The starting design was a nanobody with no reliably predicted way of sitting on its target, the PkDa repeat protein of Eggerthella sp. (possibly a single domain of it).

Target sequence: MVSATLTSCAASDTGSRTPVTSSDQKEAAASDMTVTVSVESSAADGSVSAETSVSLPEGASAYDALMACGLDVVSESSQYGQYVSAIDGLAAGDHGDMSGWMFSVNGEAGQEACDKCKLQDGDTVLWSYSV

Starting nanobody: QVKLEESGGGLVQAGGSLRLSCAASGRTFGTNAMGWFRQTPGKERELVAAINIFGGRTHYADSVKGRFTISRDNAKSTVYLQMNSLKPEDTAVYYCAALGPGLTIYYWGPGTQVTVSS

The predicted pose of the binder on its target:
Amino acid sequence: MVSATLTSCAASDTGSRTPVTSSDQKEAAASDMTVTVSVESSAADGSVSAETSVSLPEGASAYDALMACGLDVVSESSQYGQYVSAIDGLAAGDHGDMSGWMFSVNGEAGQEACDKCKLQDGDTVLWSYSV
Amino acid sequence: QVKLEESGGGLVQAGGSLRLSCAASGRTFGTNAMGWFRQTPGKERELVAAINIFGGRTHYADSVKGRFTISRDNAKSTVYLQMNSLKPEDTAVYYCAALGPGLTIYYWGPGTQVTVSS
Repeated sequence: MVSATLTSCAASDTGSRTPVTSSDQKEAAASDMTVTVSVESSAADGSVSAETSVSLPEGASAYDALMACGLDVVSESSQYGQYVSAIDGLAAGDHGDMSGWMFSVNGEAGQEACDKCKLQDGDTVLWSYSV
Repeated sequence: QVKLEESGGGLVQAGGSLRLSCAASGRTFGTNAMGWFRQTPGKERELVAAINIFGGRTHYADSVKGRFTISRDNAKSTVYLQMNSLKPEDTAVYYCAALGPGLTIYYWGPGTQVTVSS
């Protein structure tokens, strides 16, 4: 938790207002977003399955959301971004030469590398294994 | 929107070679597997070759193994099919496709004719 309630301690001044806002109990969580991440592998053997709500900083990507789920994610860097090659031991190629993981956001297939696809509060990200 | 455009088709003698190119426009080339399919009149499109996102894994139809090579240049958003030792049976319209995992078809190109004369 962090309350999104921003209680301005407006009160204690001496007649001149200085907008000094550094109170320790304030707004850390107000900039976070919450997304739902689903992971499924029913097209293969269903061995990897998860659904997790994660709290992420503003501007986080579909990759960041997956990495926050507590799963064992293997990814590879390229000049185009991150490619997820395995989740919890289920790897691309395990169920046919062209099998692998894909993602969608709110039902729309990701058109960029997962680390370039920025999310918004309330988004649903589905990672599914296809064979 | 992704747009795929094939080029390099044409007429070639049996035993000859052609190199097909498929240029992708739009944002998705680097995140898709790519493939080549072909179709003769009266038949369904058949997979010829496919290549995964980073080029490390390929798949070929038995009828073209050893003669055709698929490759990709992600910097140019282009996939290639090198066709060697062509036979009259290779005559077809060749289609580029953007693929998802499991050979899911996302997008087709309009196709390019390859004709192999005997």

All structures and binding effects were computed with a model, not measured. Residues are numbered sequentially along each chain, not by an antibody scheme, and belong to the binder unless marked as the target's. Each candidate was made from the incumbent, the best design so far, and compared with it.

Candidate 1 carried G30P/T58S/G102M, one replacement in each binding loop (CDR1, CDR2 and CDR3), at positions with no assignable contacts. Scoring it suggested poorer binding. Its placement was also uncertain, so contacts could not explain the loss.

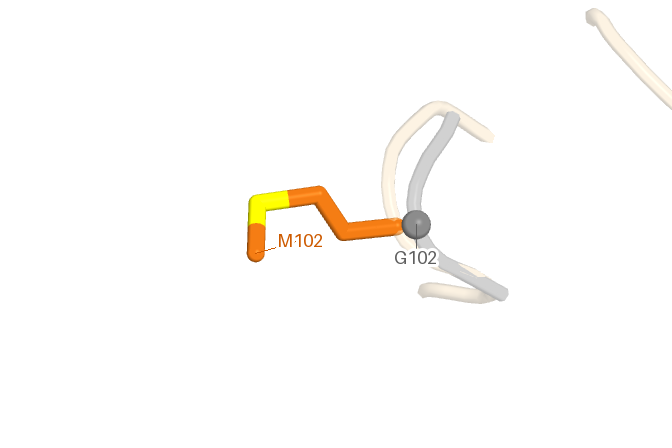
G102M, with the old binder laid onto the new pose; close-ups show old side chains in gray, new ones in orange and target residues in blue, though none was near enough here. Only one of the repeated predictions is pictured each time, with dashes for its possible hydrogen bonds; the text goes by what most predictions agree on, which may be fewer bonds.

Candidate 2 made L103M in CDR3, where the leucine had no established partner. With methionine introduced, the predicted complex was about as tight as before. Exchanging these similarly sized hydrophobic residues left the pose unresolved, and the starting design stayed.

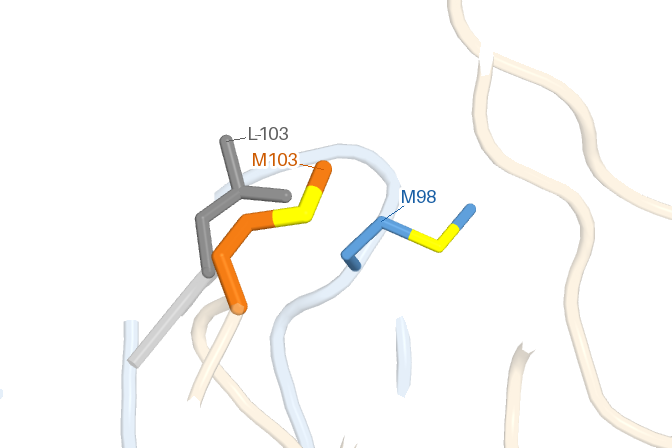
L103M beside target Met98.

Candidate 3 combined G102L/Y107L in CDR3, again without known contacts. For predicted binding, the pair was harmful. No dependable pose emerged, and neither replacement could be blamed alone.

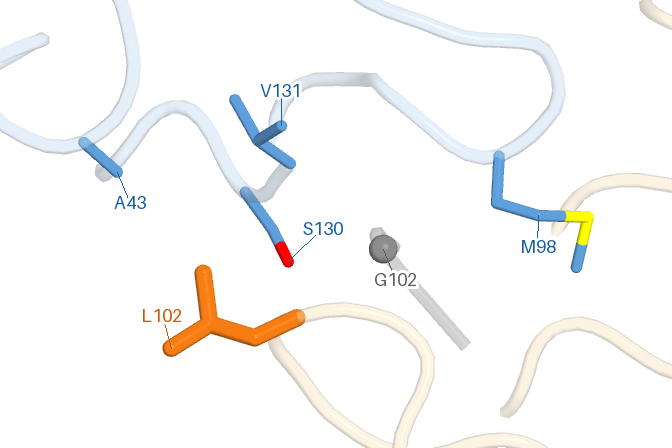
G102L with target Ala43, Met98, Ser130 and Val131.

Candidate 4 made G55E in CDR2, giving an acidic side chain to a glycine without defined partners. Once it was made, the modelled interaction was greatly strengthened. The nanobody took a definite pose, with Glu55 lying against target Tyr83 and hydrogen-bonding to it. A carboxylate is a good acceptor for a tyrosine hydroxyl, and this pairing probably anchored the loop. The candidate became the incumbent.

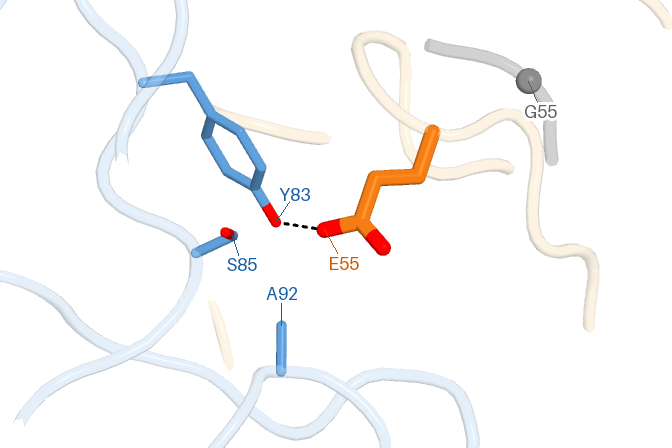
G55E with target Tyr83, Ser85 and Ala92, the old binder laid onto the new pose.

Candidate 5 carried N32S/I53L; Asn32 in CDR1 had rested against target Tyr83, and Ile53 in CDR2 against target Tyr80. With both included, the binder was expected to track the incumbent closely. Neither new residue held a lasting contact, suggesting that the old contacts contributed little. The pair was not kept.

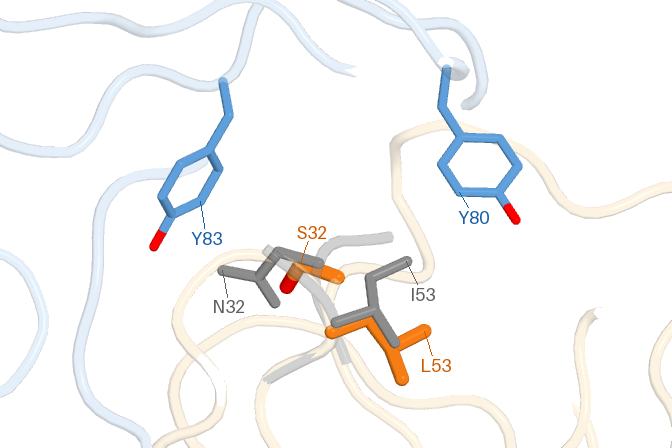
N32S/I53L with target Tyr80 and Tyr83.

Candidate 6 made F29Y in CDR1, where the phenylalanine had only grazed target Gln111 and Glu112. Scoring suggested essentially unchanged binding. Tyr29 settled against target Tyr80 and Glu112, but the added hydroxyl apparently offered no net advantage, and Phe29 stayed.

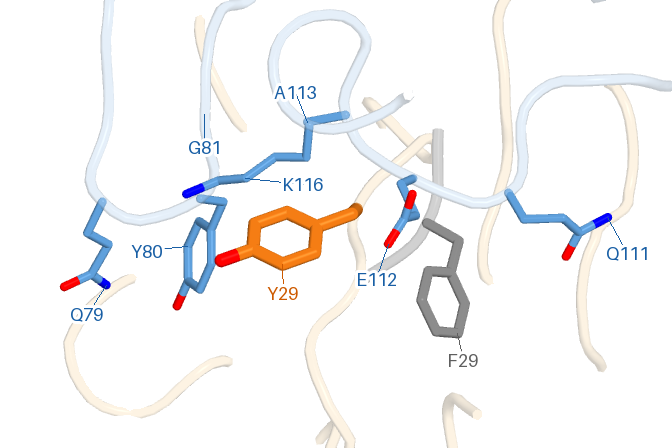
F29Y among target residues including Tyr80, Gln111 and Glu112.

Candidate 7 combined G30V/Y106F. Gly30 in CDR1 had brushed the target loop from Gly110 to Ala113, while Tyr106 in CDR3 had leaned on target Ala109. When both were introduced, the predicted complex was tighter. Val30 packed against target Gln111 and Glu112, and Phe106 reached target Met102 as well as Ala109. Added nonpolar contact at either site could have been responsible. Both were carried forward.

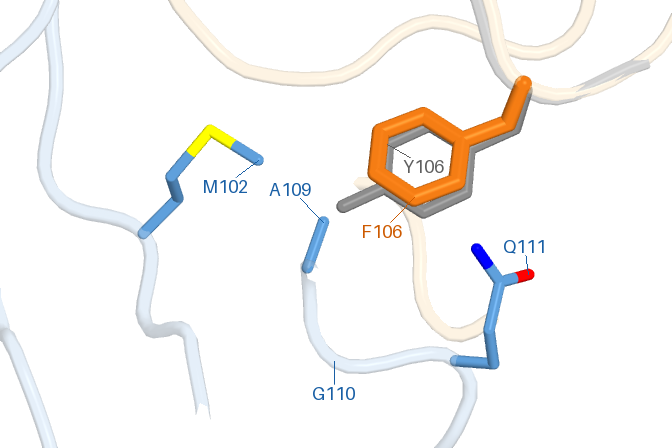
Y106F with target Met102, Ala109, Gly110 and Gln111, the old binder laid onto the new pose.

Candidate 8 carried F29Y/N52T. Phe29 now lay against target Tyr80, and Asn52 in CDR2 hydrogen-bonded to target Tyr83. For computed binding, the pair was detrimental. Tyr29 kept the ring contact, but Thr52 touched target Met98 instead of making the hydrogen bond, and His59 lost its hold on target Asp97. Since F29Y alone had earlier been neutral, the shorter, branched threonine was the likelier cause.

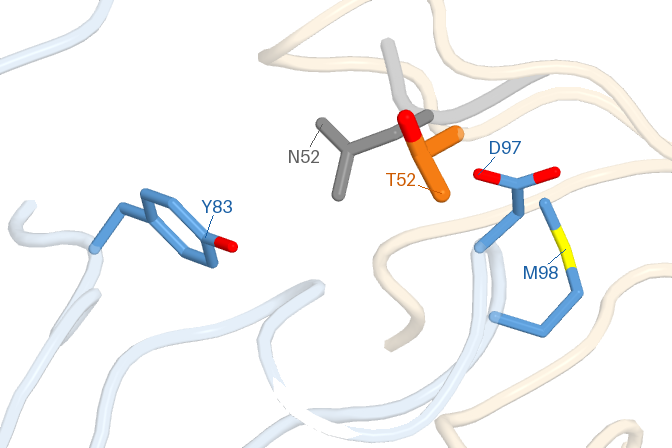
N52T with target Tyr83, Asp97 and Met98.

Candidate 9 made E55K, reversing the charge of the residue hydrogen-bonded to target Tyr83. Once it was made, the predicted interaction was severely undermined. Lys55 still touched that tyrosine and formed a salt bridge with target Glu76, but the hydrogen bond was gone. Arg57 also lost its bond to the backbone of target Asp97, while gaining contact with target Met98. The salt bridge apparently could not repay these losses.

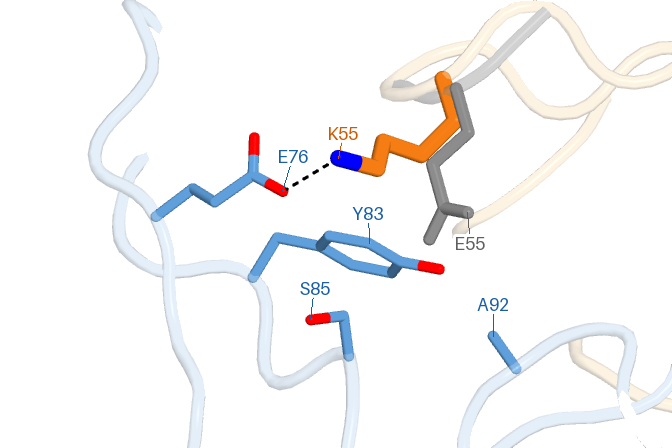
E55K with target Glu76, Tyr83, Ser85 and Ala92.

Candidate 10 combined F54P/T58S in CDR2. Phe54 had nestled against target Ser78, Tyr80 and Tyr83, whereas Thr58 had only skimmed target Asp97 and Met98. With this pair, the binder was expected to fall far short of the incumbent. It could no longer be placed reliably. Proline removes the aromatic ring and restricts the backbone, making it the more plausible cause, though it was not tested alone.

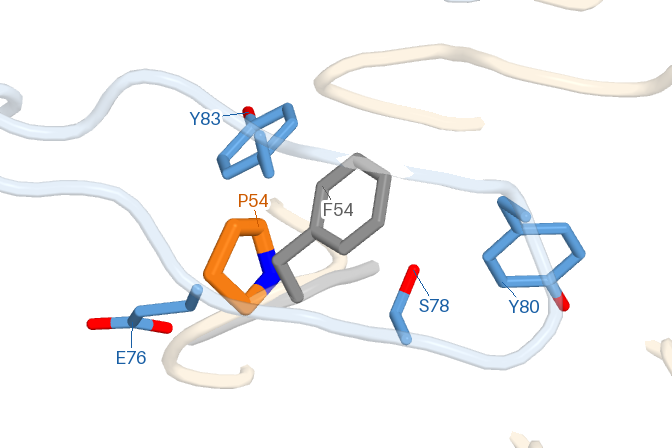
F54P with target Glu76, Ser78, Tyr80 and Tyr83.

Candidate 11 carried T28N/F29Y/T31F in CDR1. Neither threonine had a consistent partner, and Phe29 had touched target Tyr80. Scoring the trio suggested better binding. Asn28 hydrogen-bonded to target Glu112 and the backbone of target Ala113, and lay against target Lys116. Tyr29 added a backbone-to-backbone bond with target Tyr80, while Phe31 found no steady partner. Elsewhere, Thr104 replaced Phe106 against target Met102, Phe54 left target Tyr80, and Tyr107 lost a bond to target Gln111. The new CDR1 hydrogen bonds may have outweighed the losses, but no single replacement could be credited. All three entered the incumbent.

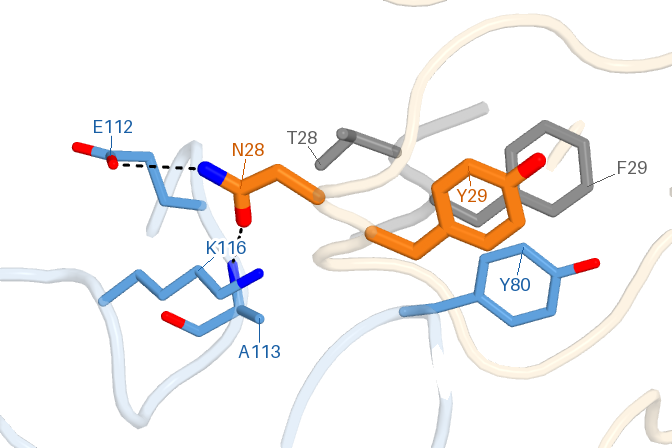
T28N/F29Y with target Tyr80, Glu112, Ala113 and Lys116.

Candidate 12 made E55F, putting a ring where the carboxylate had bonded to target Tyr83. When it was introduced, the modelled complex was far weaker. Phe55 contacted target Glu76, Tyr83 and Ser85, but its ring could not supply that bond. Although Asn32 gained a bond to the tyrosine, Asn28, Tyr29 and Arg57 lost theirs to the target backbone. As with lysine, filling the space seemed a poor substitute for an acceptor.

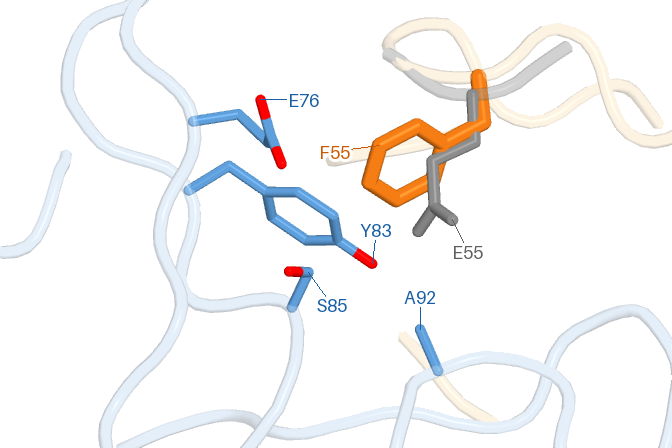
E55F with target Glu76, Tyr83, Ser85 and Ala92.

Candidate 13 restored two starting residues through N28T/V30G. Asn28 had engaged target Glu112, Ala113 and Lys116, and Val30 had covered target Gly110 to Glu112. For predicted binding, the pair was inconsequential. Thr28 touched target Tyr80 and Lys116, Gly30 made a backbone bond with target Gln111, and the backbone bond of Tyr29 moved to target Ala113. CDR1 apparently had another, comparable way to fit. The incumbent was retained.

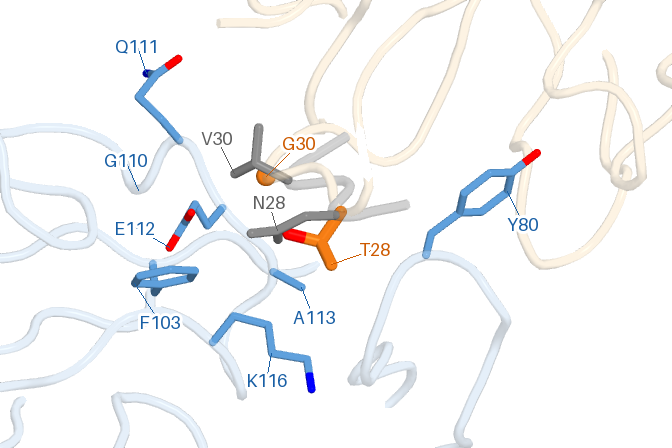
N28T/V30G with target residues including Tyr80, Gln111, Glu112, Ala113 and Lys116.

Candidate 14 made L99Y in CDR3, where the leucine had only just reached target Met98. Once it was made, the computed interaction was greatly weakened. Tyr99 made the same marginal contact, while Pro101 lost target Trp101 and Phe54 regained target Tyr80. The larger ring may have disturbed CDR3, but the contacts did not explain so large a loss.

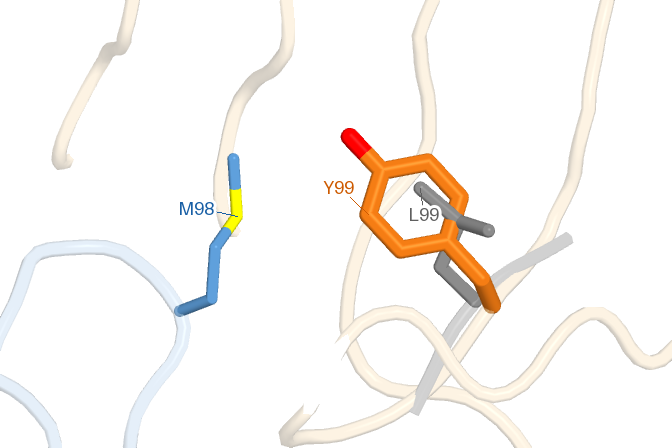
L99Y beside target Met98.

Candidate 15 combined F54L/G102N. Phe54 had rested on target Ser78 and Tyr83, and Gly102 had shared a backbone hydrogen bond with target Met98. With both included, the binder was predicted to underperform the incumbent by a wide margin. Its pose became uncertain. Losing either the flat aromatic ring or the backbone freedom of glycine could have been responsible.

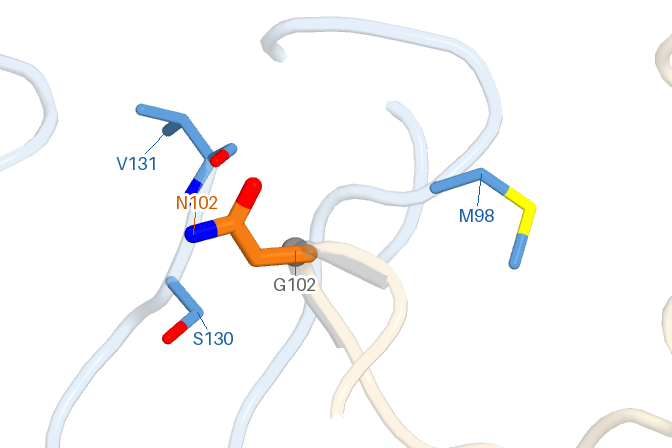
G102N with target Met98, Ser130 and Val131.

The best design overall was candidate 11, carrying T28N/F29Y/G30V/T31F/G55E/Y106F. It had a confidently modelled interface and far better predicted binding than the start.

Final sequence: QVKLEESGGGLVQAGGSLRLSCAASGRNYVFNAMGWFRQTPGKERELVAAINIFEGRTHYADSVKGRFTISRDNAKSTVYLQMNSLKPEDTAVYYCAALGPGLTIFYWGPGTQVTVSS

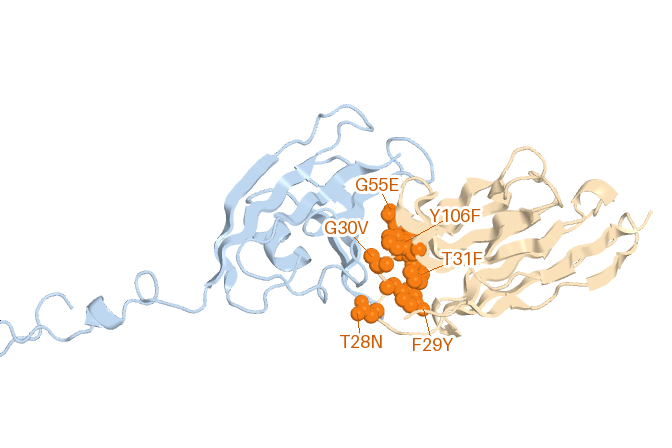
The whole final complex, with the target pale blue, the binder pale orange and side chains that differ from the start as orange spheres.

Against this target, the predictions favored above all a CDR2 built around target Tyr83: glutamate at 55 as a hydrogen-bond acceptor, probably supported by asparagine at 52 and an aromatic ring at 54. Alongside them, the polar Arg57 and His59 held target Asp97. In CDR3, Pro101, Leu103 and Thr104 covered a largely nonpolar patch comprising target Met98 and Gly100 to Met102, while Gly102 supplied a backbone bond. Framework Asn74 and Ser77 added hydrogen bonds around target Tyr80.

CDR1 was more tolerant: small or polar residues at 28 and 30, flanking an aromatic at 29, met target Tyr80 and the target's Gly110 to Lys116 stretch in more than one way. The predictions argued against lysine or phenylalanine at 55 and tyrosine at 99. They also disfavored replacing Asn52, Phe54 or Gly102, although those positions were changed only in combination with others.